Binder design notes: Tail fiber assembly protein from Xenorhabdus

The target is the Tail fiber assembly protein from Xenorhabdus, possibly a single domain of it.

Target sequence: MNYYYYSPSQNAFYPYAMKRDYVNAGSWPDAGIDVAEAVFEKYTATPPMGKMRVAGADGLPAWGDIPPAPPPTPEERQQQAESQKWSLIQPIRGKIEPLQDAVYLDIATEEEKIALTEWHRYRLALYRVDCTTAPDVKWPEQPK

Starting binder design: DKKKKLKKIILKLMKALGREMYYLFKQYKETNSKKSKRWIVQQIQQYKDNFAIAIKKLKELER

The predicted pose of the binder on its target:
Amino acid sequence: MNYYYYSPSQNAFYPYAMKRDYVNAGSWPDAGIDVAEAVFEKYTATPPMGKMRVAGADGLPAWGDIPPAPPPTPEERQQQAESQKWSLIQPIRGKIEPLQDAVYLDIATEEEKIALTEWHRYRLALYRVDCTTAPDVKWPEQPK
Amino acid sequence: DKKKKLKKIILKLMKALGREMYYLFKQYKETNSKKSKRWIVQQIQQYKDNFAIAIKKLKELER
């Protein structure tokens, strides 16, 4: 005798002893499979290590792997790229300002003048990075 | 009797739902995906609603 109704879409068990209560609440599932109490007890007990209850291909409960995080959406990939872009830009001021001071005071070495040009080119290239092309974003190469 | 058996069924269901909501809450804290967080919240709300129906029935049996 089946004591539970399992809904694969809800991944949930509904006891027949409470069917009237769930129907009155509008929550008894439209589709499902009758299962024995032993099935309910098995799949609501503590899961095996690394497993969770999932709906199997046959519509019955099964142990499945805990799913990895879903892959990022295109929107999330763009946001991750935007965050990376600003994390690269933010410290560049500290590289540029001393070099600019040296050039302004006319005491910069040739190496400092070259470095200043390279850091300016890099920062400008970063500002121009098109993050809408994530994950295929083309990142400029950092100086040195 | 009948009442005692039904209370046992209700309590078993409530224990199962509580465990499932606990694991979903852990997953919620561990995920950074906005899509996954929305799905998890929806699942928690579903189990919470089922839990509330079980509580209501348990209170009816105490009358």

Every structure and every outcome below was computed by a prediction model, and none has been tested at the bench.

Step 1. Three substitutions were made in the starting design: A16R/R19A in helix 1 and Q46E in helix 2. The binding outcome for A16R/R19A/Q46E, with the running best as the point of comparison, was a predicted loss, so the starting design was kept. Binder Ala16 had packed on target Phe40 and Thr44; Arg16 still reached both and added hydrogen bonds to Thr44 and to the backbone of target Glu41. Against that, Ala19 dropped the hydrogen bond that Arg19 had made to the backbone of target Thr44, and Glu46 kept only a glancing contact with target Gln10, where Gln46 had hydrogen-bonded to its backbone. The lost anchors may have outweighed the new ones, but the three substitutions were not separated.

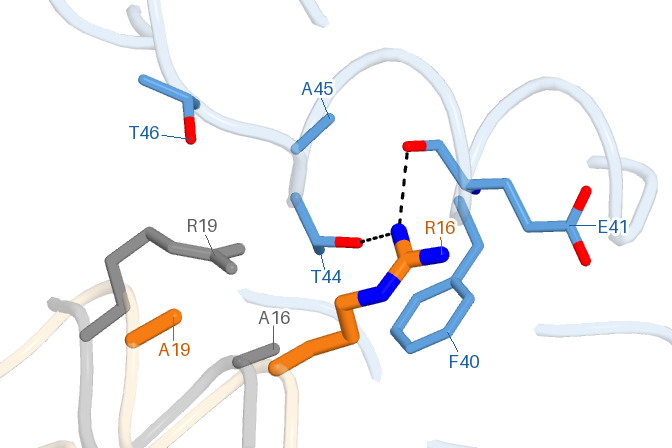
Close-up of A16R and R19A, with the old side chains in gray, the new ones in orange and target residues Phe40, Glu41, Thr44, Ala45 and Thr46 in blue. Throughout, dashed lines are the polar contacts of just the one model drawn; only those that persist from model to model count as bonds in the text.

Step 2. A single substitution, N50H, was made in helix 2. The N50H mutation was predicted to boost affinity for the target, and it became the running best. Asn50 had packed on target Tyr14 and Tyr22, with a side-chain hydrogen bond to Tyr14 and a backbone one to Tyr22. His50 still packed on both tyrosines, but its side chain now hydrogen-bonded to Tyr22 instead. Elsewhere, binder Tyr23, Gln27 and Trp39 picked up contacts with target Thr46, Ile66 and Pro67. These additions may have helped, though the contacts at position 50 alone do not explain the gain.

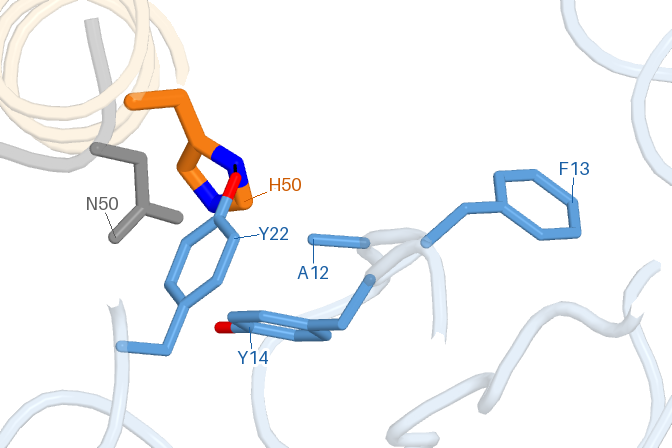
Close-up of N50H beside target residues Ala12, Phe13, Tyr14 and Tyr22.

Step 3. The next substitution was K12L, in helix 1. The K12L variant was likely to bind the target less avidly than the running best, by the model's prediction, and was set aside. Lys12 had formed salt bridges with target Glu37 and Glu41 while packing on Phe40. Leu12 kept only the packing on Phe40. The lost charge pairing is one possible reason, although neighboring contacts also changed: binder Leu13 and Ala16 no longer packed on Phe40.

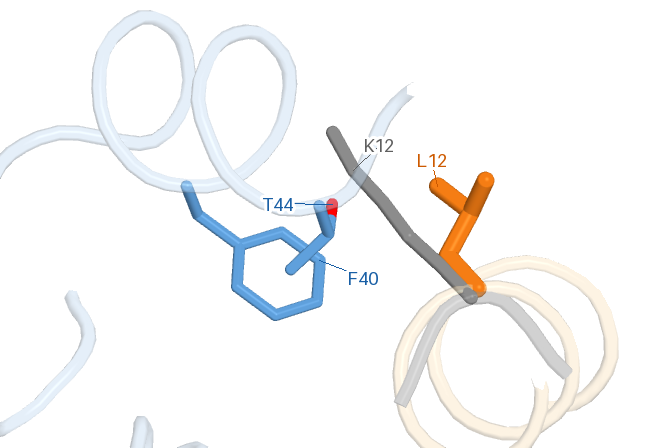
Close-up of K12L, the old binder laid onto the new pose, with target residues Phe40 and Thr44.

Step 4. R19W replaced a long, charged side chain in helix 1 with a large aromatic one. From what the model said, R19W likely had no effect on binding, and the running best stayed as it was. Arg19 had hydrogen-bonded to the backbone of target Thr44 and packed on Ala45; Trp19 packed on target Pro47 instead. The whole binder also shifted in its predicted placement, with some contacts lost and others gained. Trading a polar contact for a hydrophobic one may simply have balanced out.

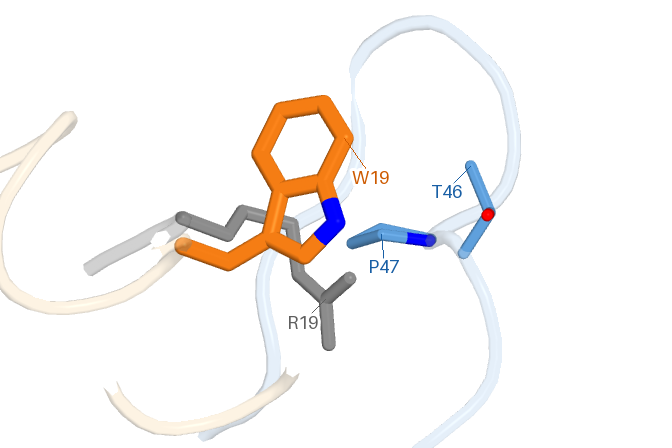
Close-up of R19W, the old binder laid onto the new pose, with target residues Thr46 and Pro47.

Step 5. This step combined E20K in helix 1 with Q46V/I53S in helix 2. As a result of E20K/Q46V/I53S, affinity toward the target was predicted to be lost by a wide margin, and the running best was retained. Before the change, Glu20 formed a salt bridge with target Arg53, Gln46 held the backbone of target Gln10, and Ile53 packed on target Asp21, Tyr22 and Ala25. The model gave no dependable placement for the variant, so its new contacts cannot be read. Lysine puts a positive charge where one already sits on the target, and serine is smaller and more polar than isoleucine; either could have contributed.

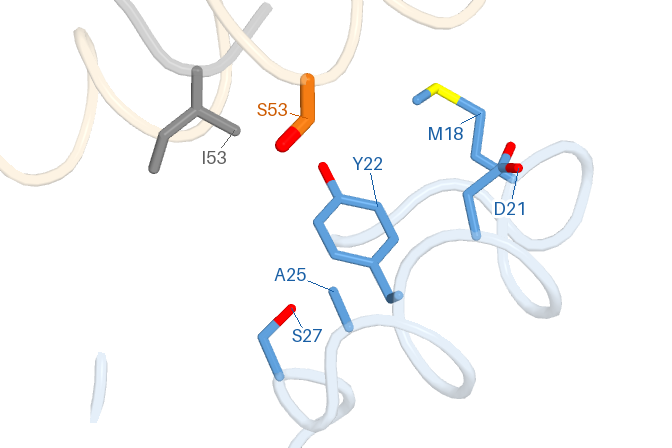
Close-up of I53S with target residues Met18, Asp21, Tyr22, Ala25 and Ser27.

Step 6. A16H/E20D in helix 1 were joined by R38S in helix 2. In this model, A16H/E20D/R38S appeared to leave the binder much worse at binding the target, and the trio was not carried forward. His16 kept target Thr44 but lost Phe40, while Asp20 kept the salt bridge with target Arg53 but no longer packed on Thr44. Ser38 had no steady contact, whereas Arg38 had packed on target Ala69 and hydrogen-bonded to the backbone of Pro70. The binder's placement shifted as well. A bulkier side chain at position 16 may have disturbed the fit, but the blame cannot be assigned to one substitution.

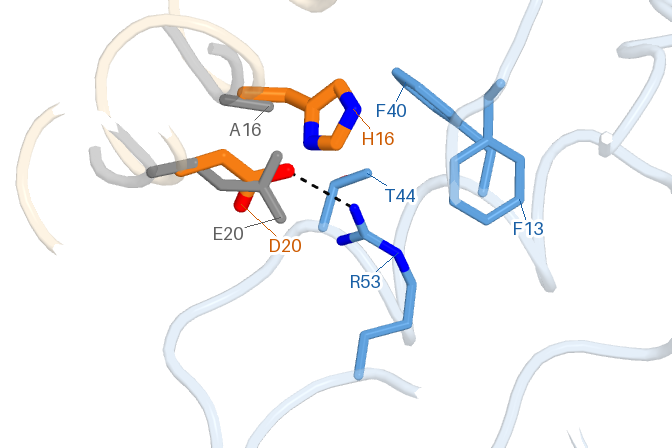
Close-up of A16H and E20D, the old binder laid onto the new pose, with target residues Phe13, Phe40, Thr44 and Arg53.

Step 7. Three helix 2 positions changed together: V41S/Q46L/H50N, the last restoring the original asparagine. The binding outcome for V41S/Q46L/H50N, compared with the running best, was a predicted gain, and all three were carried forward. Position 41 had no steady target contact before or after. Leu46 packed on target Gln10 without the former hydrogen bond to its backbone, but binder Gln43 now made one there. Asn50 regained its side-chain hydrogen bond to target Tyr14 and its backbone hydrogen bond to Tyr22. The polar contact passing to Gln43 may have offset what Leu46 gave up, though the source of the gain was not isolated.

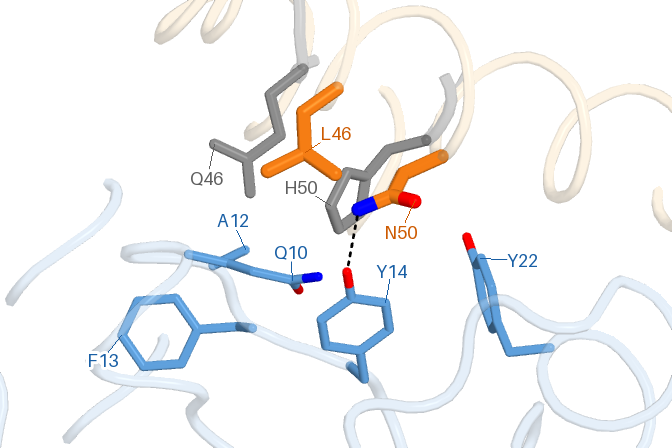
Close-up of H50N and Q46L with target residues Gln10, Ala12, Phe13, Tyr14 and Tyr22.

Step 8. S36E/Y47F/N50H, all in helix 2, came next. The S36E/Y47F/N50H mutation was predicted to compromise affinity for the target, so the running best did not change. Glu36 only grazed target Pro67. Phe47 lost the hydrogen bonds that Tyr47 had made to target Arg53 and to the backbone of Asn11. His50 again exchanged the bond to target Tyr14 for one to Tyr22. Histidine had been part of a gain in step 2, so its value may depend on its surroundings.

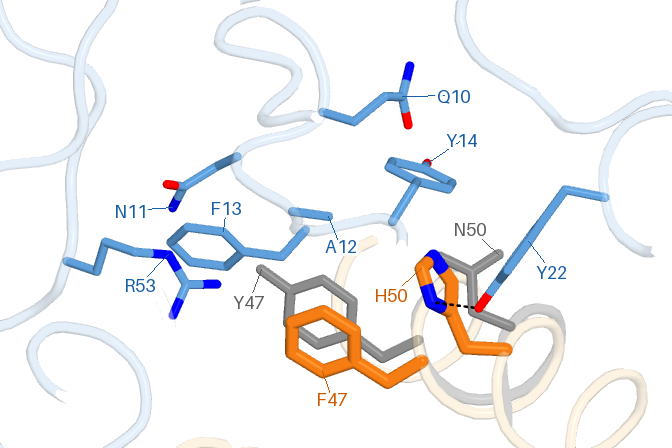
Close-up of N50H and Y47F with target residues Gln10, Asn11, Ala12, Phe13, Tyr14, Tyr22 and Arg53.

Step 9. The far part of helix 2 received I53N/A54G/K57L. The I53N/A54G/K57L variant was likely to bind the target far less avidly than the running best, according to the model, and was dropped. Ile53 had packed on target Asp21, Tyr22 and Ala25, Ala54 had made slight contact with Met18 and Tyr22, and Lys57 had formed a salt bridge with Asp21. No reliable placement emerged for the variant. Losing a hydrophobic side chain and a charge partner together may explain the drop, but not which mattered more.

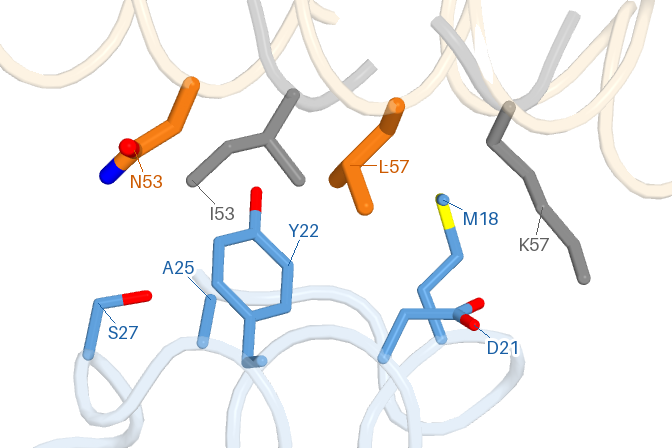
Close-up of I53N and K57L with target residues Met18, Asp21, Tyr22, Ala25 and Ser27.

Step 10. E20R/Y23Q in helix 1 were paired with Y47H in helix 2. From what the model said, E20R/Y23Q/Y47H likely diminished binding severely, and the running best stood. Arg20 faced target Arg53, like charge against like, where Glu20 had made a salt bridge. Gln23 barely met target Pro47, on which Tyr23 had packed, and His47 lost the contacts of Tyr47 altogether. The charge clash is a plausible contributor, but three positions weakened at once.

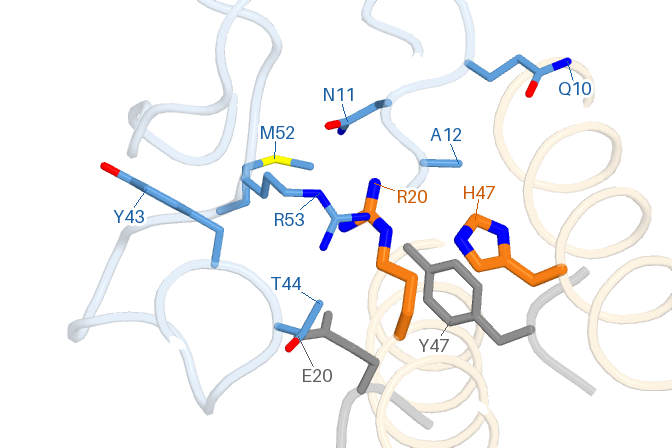
Close-up of E20R and Y47H with target residues Gln10, Asn11, Ala12, Tyr43, Thr44, Met52 and Arg53.

Step 11. Y47F was tried alone, removing one hydroxyl from helix 2. As a result of Y47F, affinity toward the target was predicted to be neither gained nor lost, and the running best was kept. Phe47 gave up the hydrogen bonds to target Arg53 and to the backbone of Asn11, but packed on target Ala12. Binder Gln43 also gained a hydrogen bond to Asn11. The retained aromatic ring may be what counts here. Since Y47F alone was neutral, the loss in step 8 probably owed more to S36E, N50H or the combination.

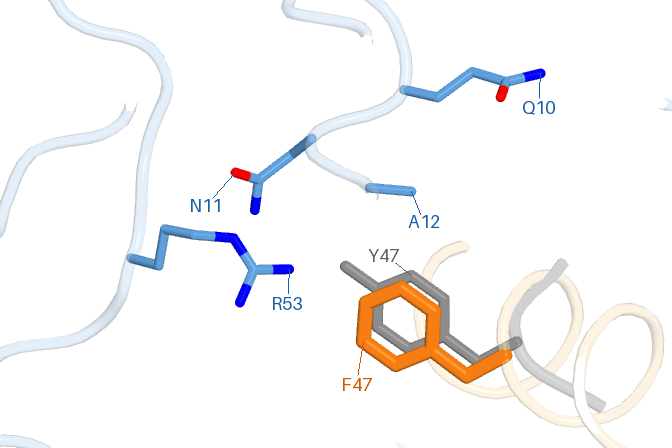
Close-up of Y47F with target residues Gln10, Asn11, Ala12 and Arg53.

Step 12. K12E/E20A in helix 1 and K35R in helix 2 altered three charged positions. In this model, K12E/E20A/K35R appeared to leave the binder no better or worse at binding the target, and it was not adopted. Glu12 lost the salt bridges with target Glu37 and Glu41, Ala20 lost the one with Arg53, and Arg35 lost the one Lys35 had made with Glu76. The contacts do not explain why so many losses cost nothing.

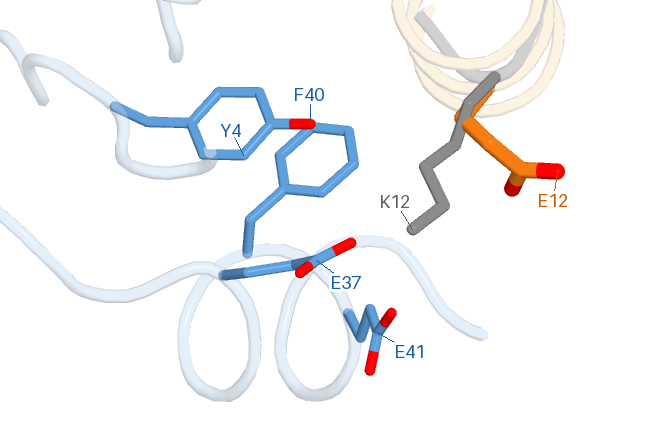
Close-up of K12E with target residues Tyr4, Glu37, Phe40 and Glu41.

Step 13. K12M/Q27L in helix 1 were combined with I53Y in helix 2. The binding outcome for K12M/Q27L/I53Y, measured against the running best, was a large predicted loss, and the running best remained. Met12 made only light contact where Lys12 had formed salt bridges, while Leu27 still packed on target Ile66. Tyr53 actually added contacts, packing on target Met18 and hydrogen-bonding to the backbone of Asp21, yet binder Asn50 lost its hold on target Tyr14. Tyrosine's extra bulk may have disturbed that neighboring contact, though the substitutions were not tested apart.

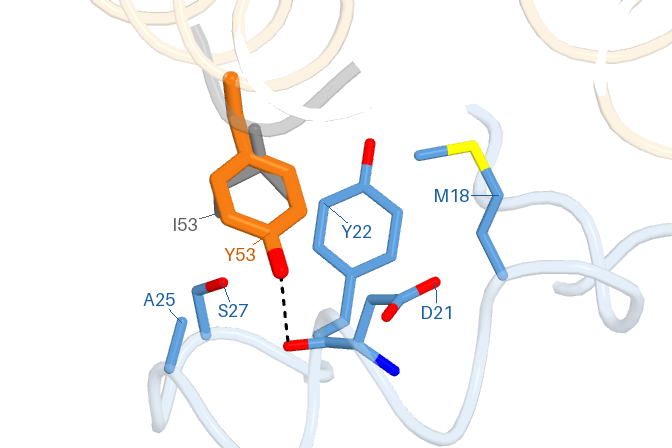
Close-up of I53Y with target residues Met18, Asp21, Tyr22, Ala25 and Ser27.

Step 14. L13Y/M21I in helix 1 came with N32S in the loop between the helices. The L13Y/M21I/N32S mutation was predicted to boost affinity for the target, and it became the running best. Leu13 had packed on target Pro15, Tyr22 and Phe40. Tyr13 kept all three, added packing on target Phe13 and Tyr14, and hydrogen-bonded to the backbone of Phe13. Positions 21 and 32 had no steady target contact before or after. The larger aromatic side chain is therefore the likeliest source of the gain, though it was not tested alone.

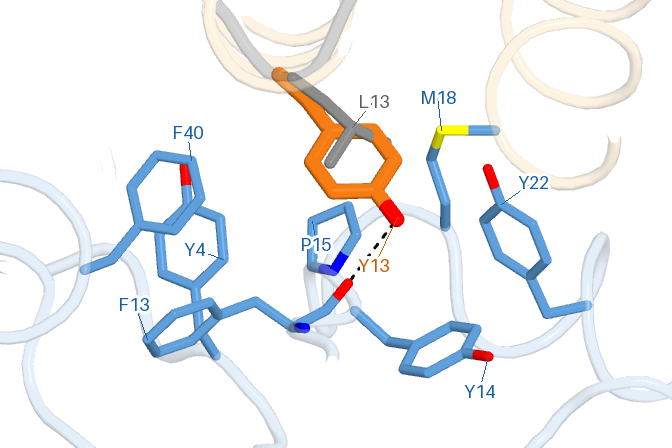
Close-up of L13Y with target residues Tyr4, Phe13, Tyr14, Pro15, Met18, Tyr22 and Phe40.

Step 15. Y13F removed the hydroxyl from that tyrosine and left its ring. The Y13F variant was likely to bind the target about as well as the running best, in the model's estimate, and the tyrosine was retained. Binder Phe13 lost the hydrogen bond to the backbone of target Phe13 and the packing on Tyr14, but still packed on target Phe13, Pro15, Tyr22 and Phe40. The ring may therefore matter more than the hydroxyl.

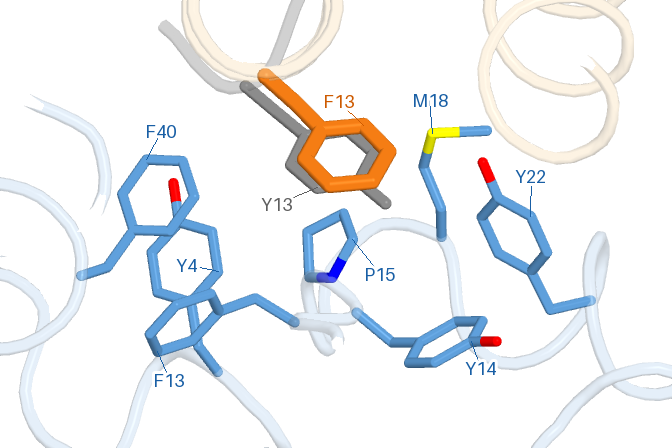
Close-up of Y13F with target residues Tyr4, Phe13, Tyr14, Pro15, Met18, Tyr22 and Phe40.

Step 16. A16G/E20R in helix 1 were made with L46R in helix 2. From what the model said, A16G/E20R/L46R likely diminished binding by a large margin, and the running best was unchanged. Gly16 lost the packing on target Phe40 and barely met Thr44. Arg20 again faced target Arg53 instead of pairing with it, while Arg46 still packed on target Gln10. Repulsion at position 20 may have contributed, but no single substitution can be held responsible.

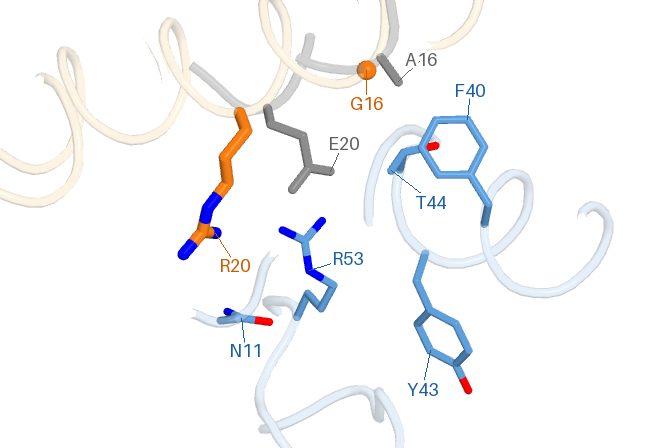
Close-up of E20R and A16G with target residues Asn11, Phe40, Tyr43, Thr44 and Arg53.

The overall best was the design from step 14, predicted to bind far better than the starting design. It carries L13Y, M21I, N32S, V41S and Q46L, with the original asparagine at position 50.

Final binder design: DKKKKLKKIILKYMKALGREIYYLFKQYKETSSKKSKRWISQQIQLYKDNFAIAIKKLKELER

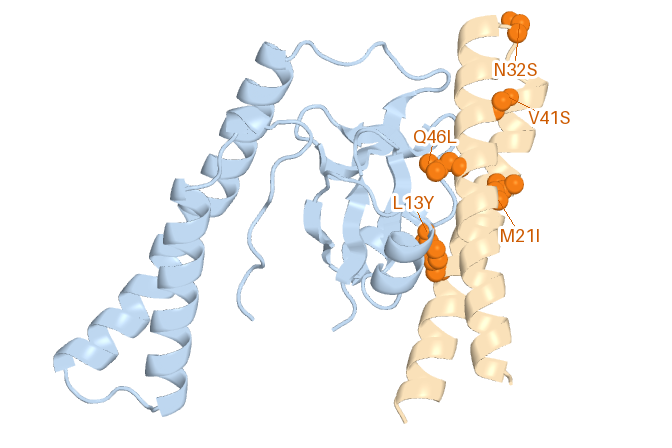
The whole final complex, with the target in pale blue, the binder in pale orange and the side chains that differ from the start shown as orange spheres.

What this target wants from a binder, as far as the predictions go, is two helices that combine hydrophobic packing with well-placed polar contacts. At position 13 they favor an aromatic ring against target Phe13, Pro15, Tyr22 and Phe40; the hydroxyl seems optional. Position 47 also tolerated losing its hydroxyl, while histidine there appeared only in a losing group. At position 53, isoleucine suits target Tyr22 and Ala25: serine, asparagine and tyrosine all fell in groups with large predicted losses, though never alone.

Alanine looks safest at position 16, since arginine, histidine and glycine all came in losing groups. At position 20 the predictions warn against positive charge beside target Arg53. The salt bridge itself may be dispensable, because a group containing E20A was neutral. Lysine at position 12 can pair with target Glu37 and Glu41, and K12L alone was worse, yet a group containing K12E was not, so that rule stays uncertain. Lysine at position 57 similarly matches target Asp21, with only grouped evidence behind it.

Leucine at position 46 belonged to a winning group, while glutamate, valine and arginine there belonged to losing ones. Position 50 can hold either asparagine or histidine against target Tyr14 and Tyr22, depending on its surroundings; asparagine is in the final design. Position 19 tolerated tryptophan in place of arginine. Overall, the predictions favor keeping the packing intact, matching charges to the target, and testing substitutions singly wherever a group leaves the cause open.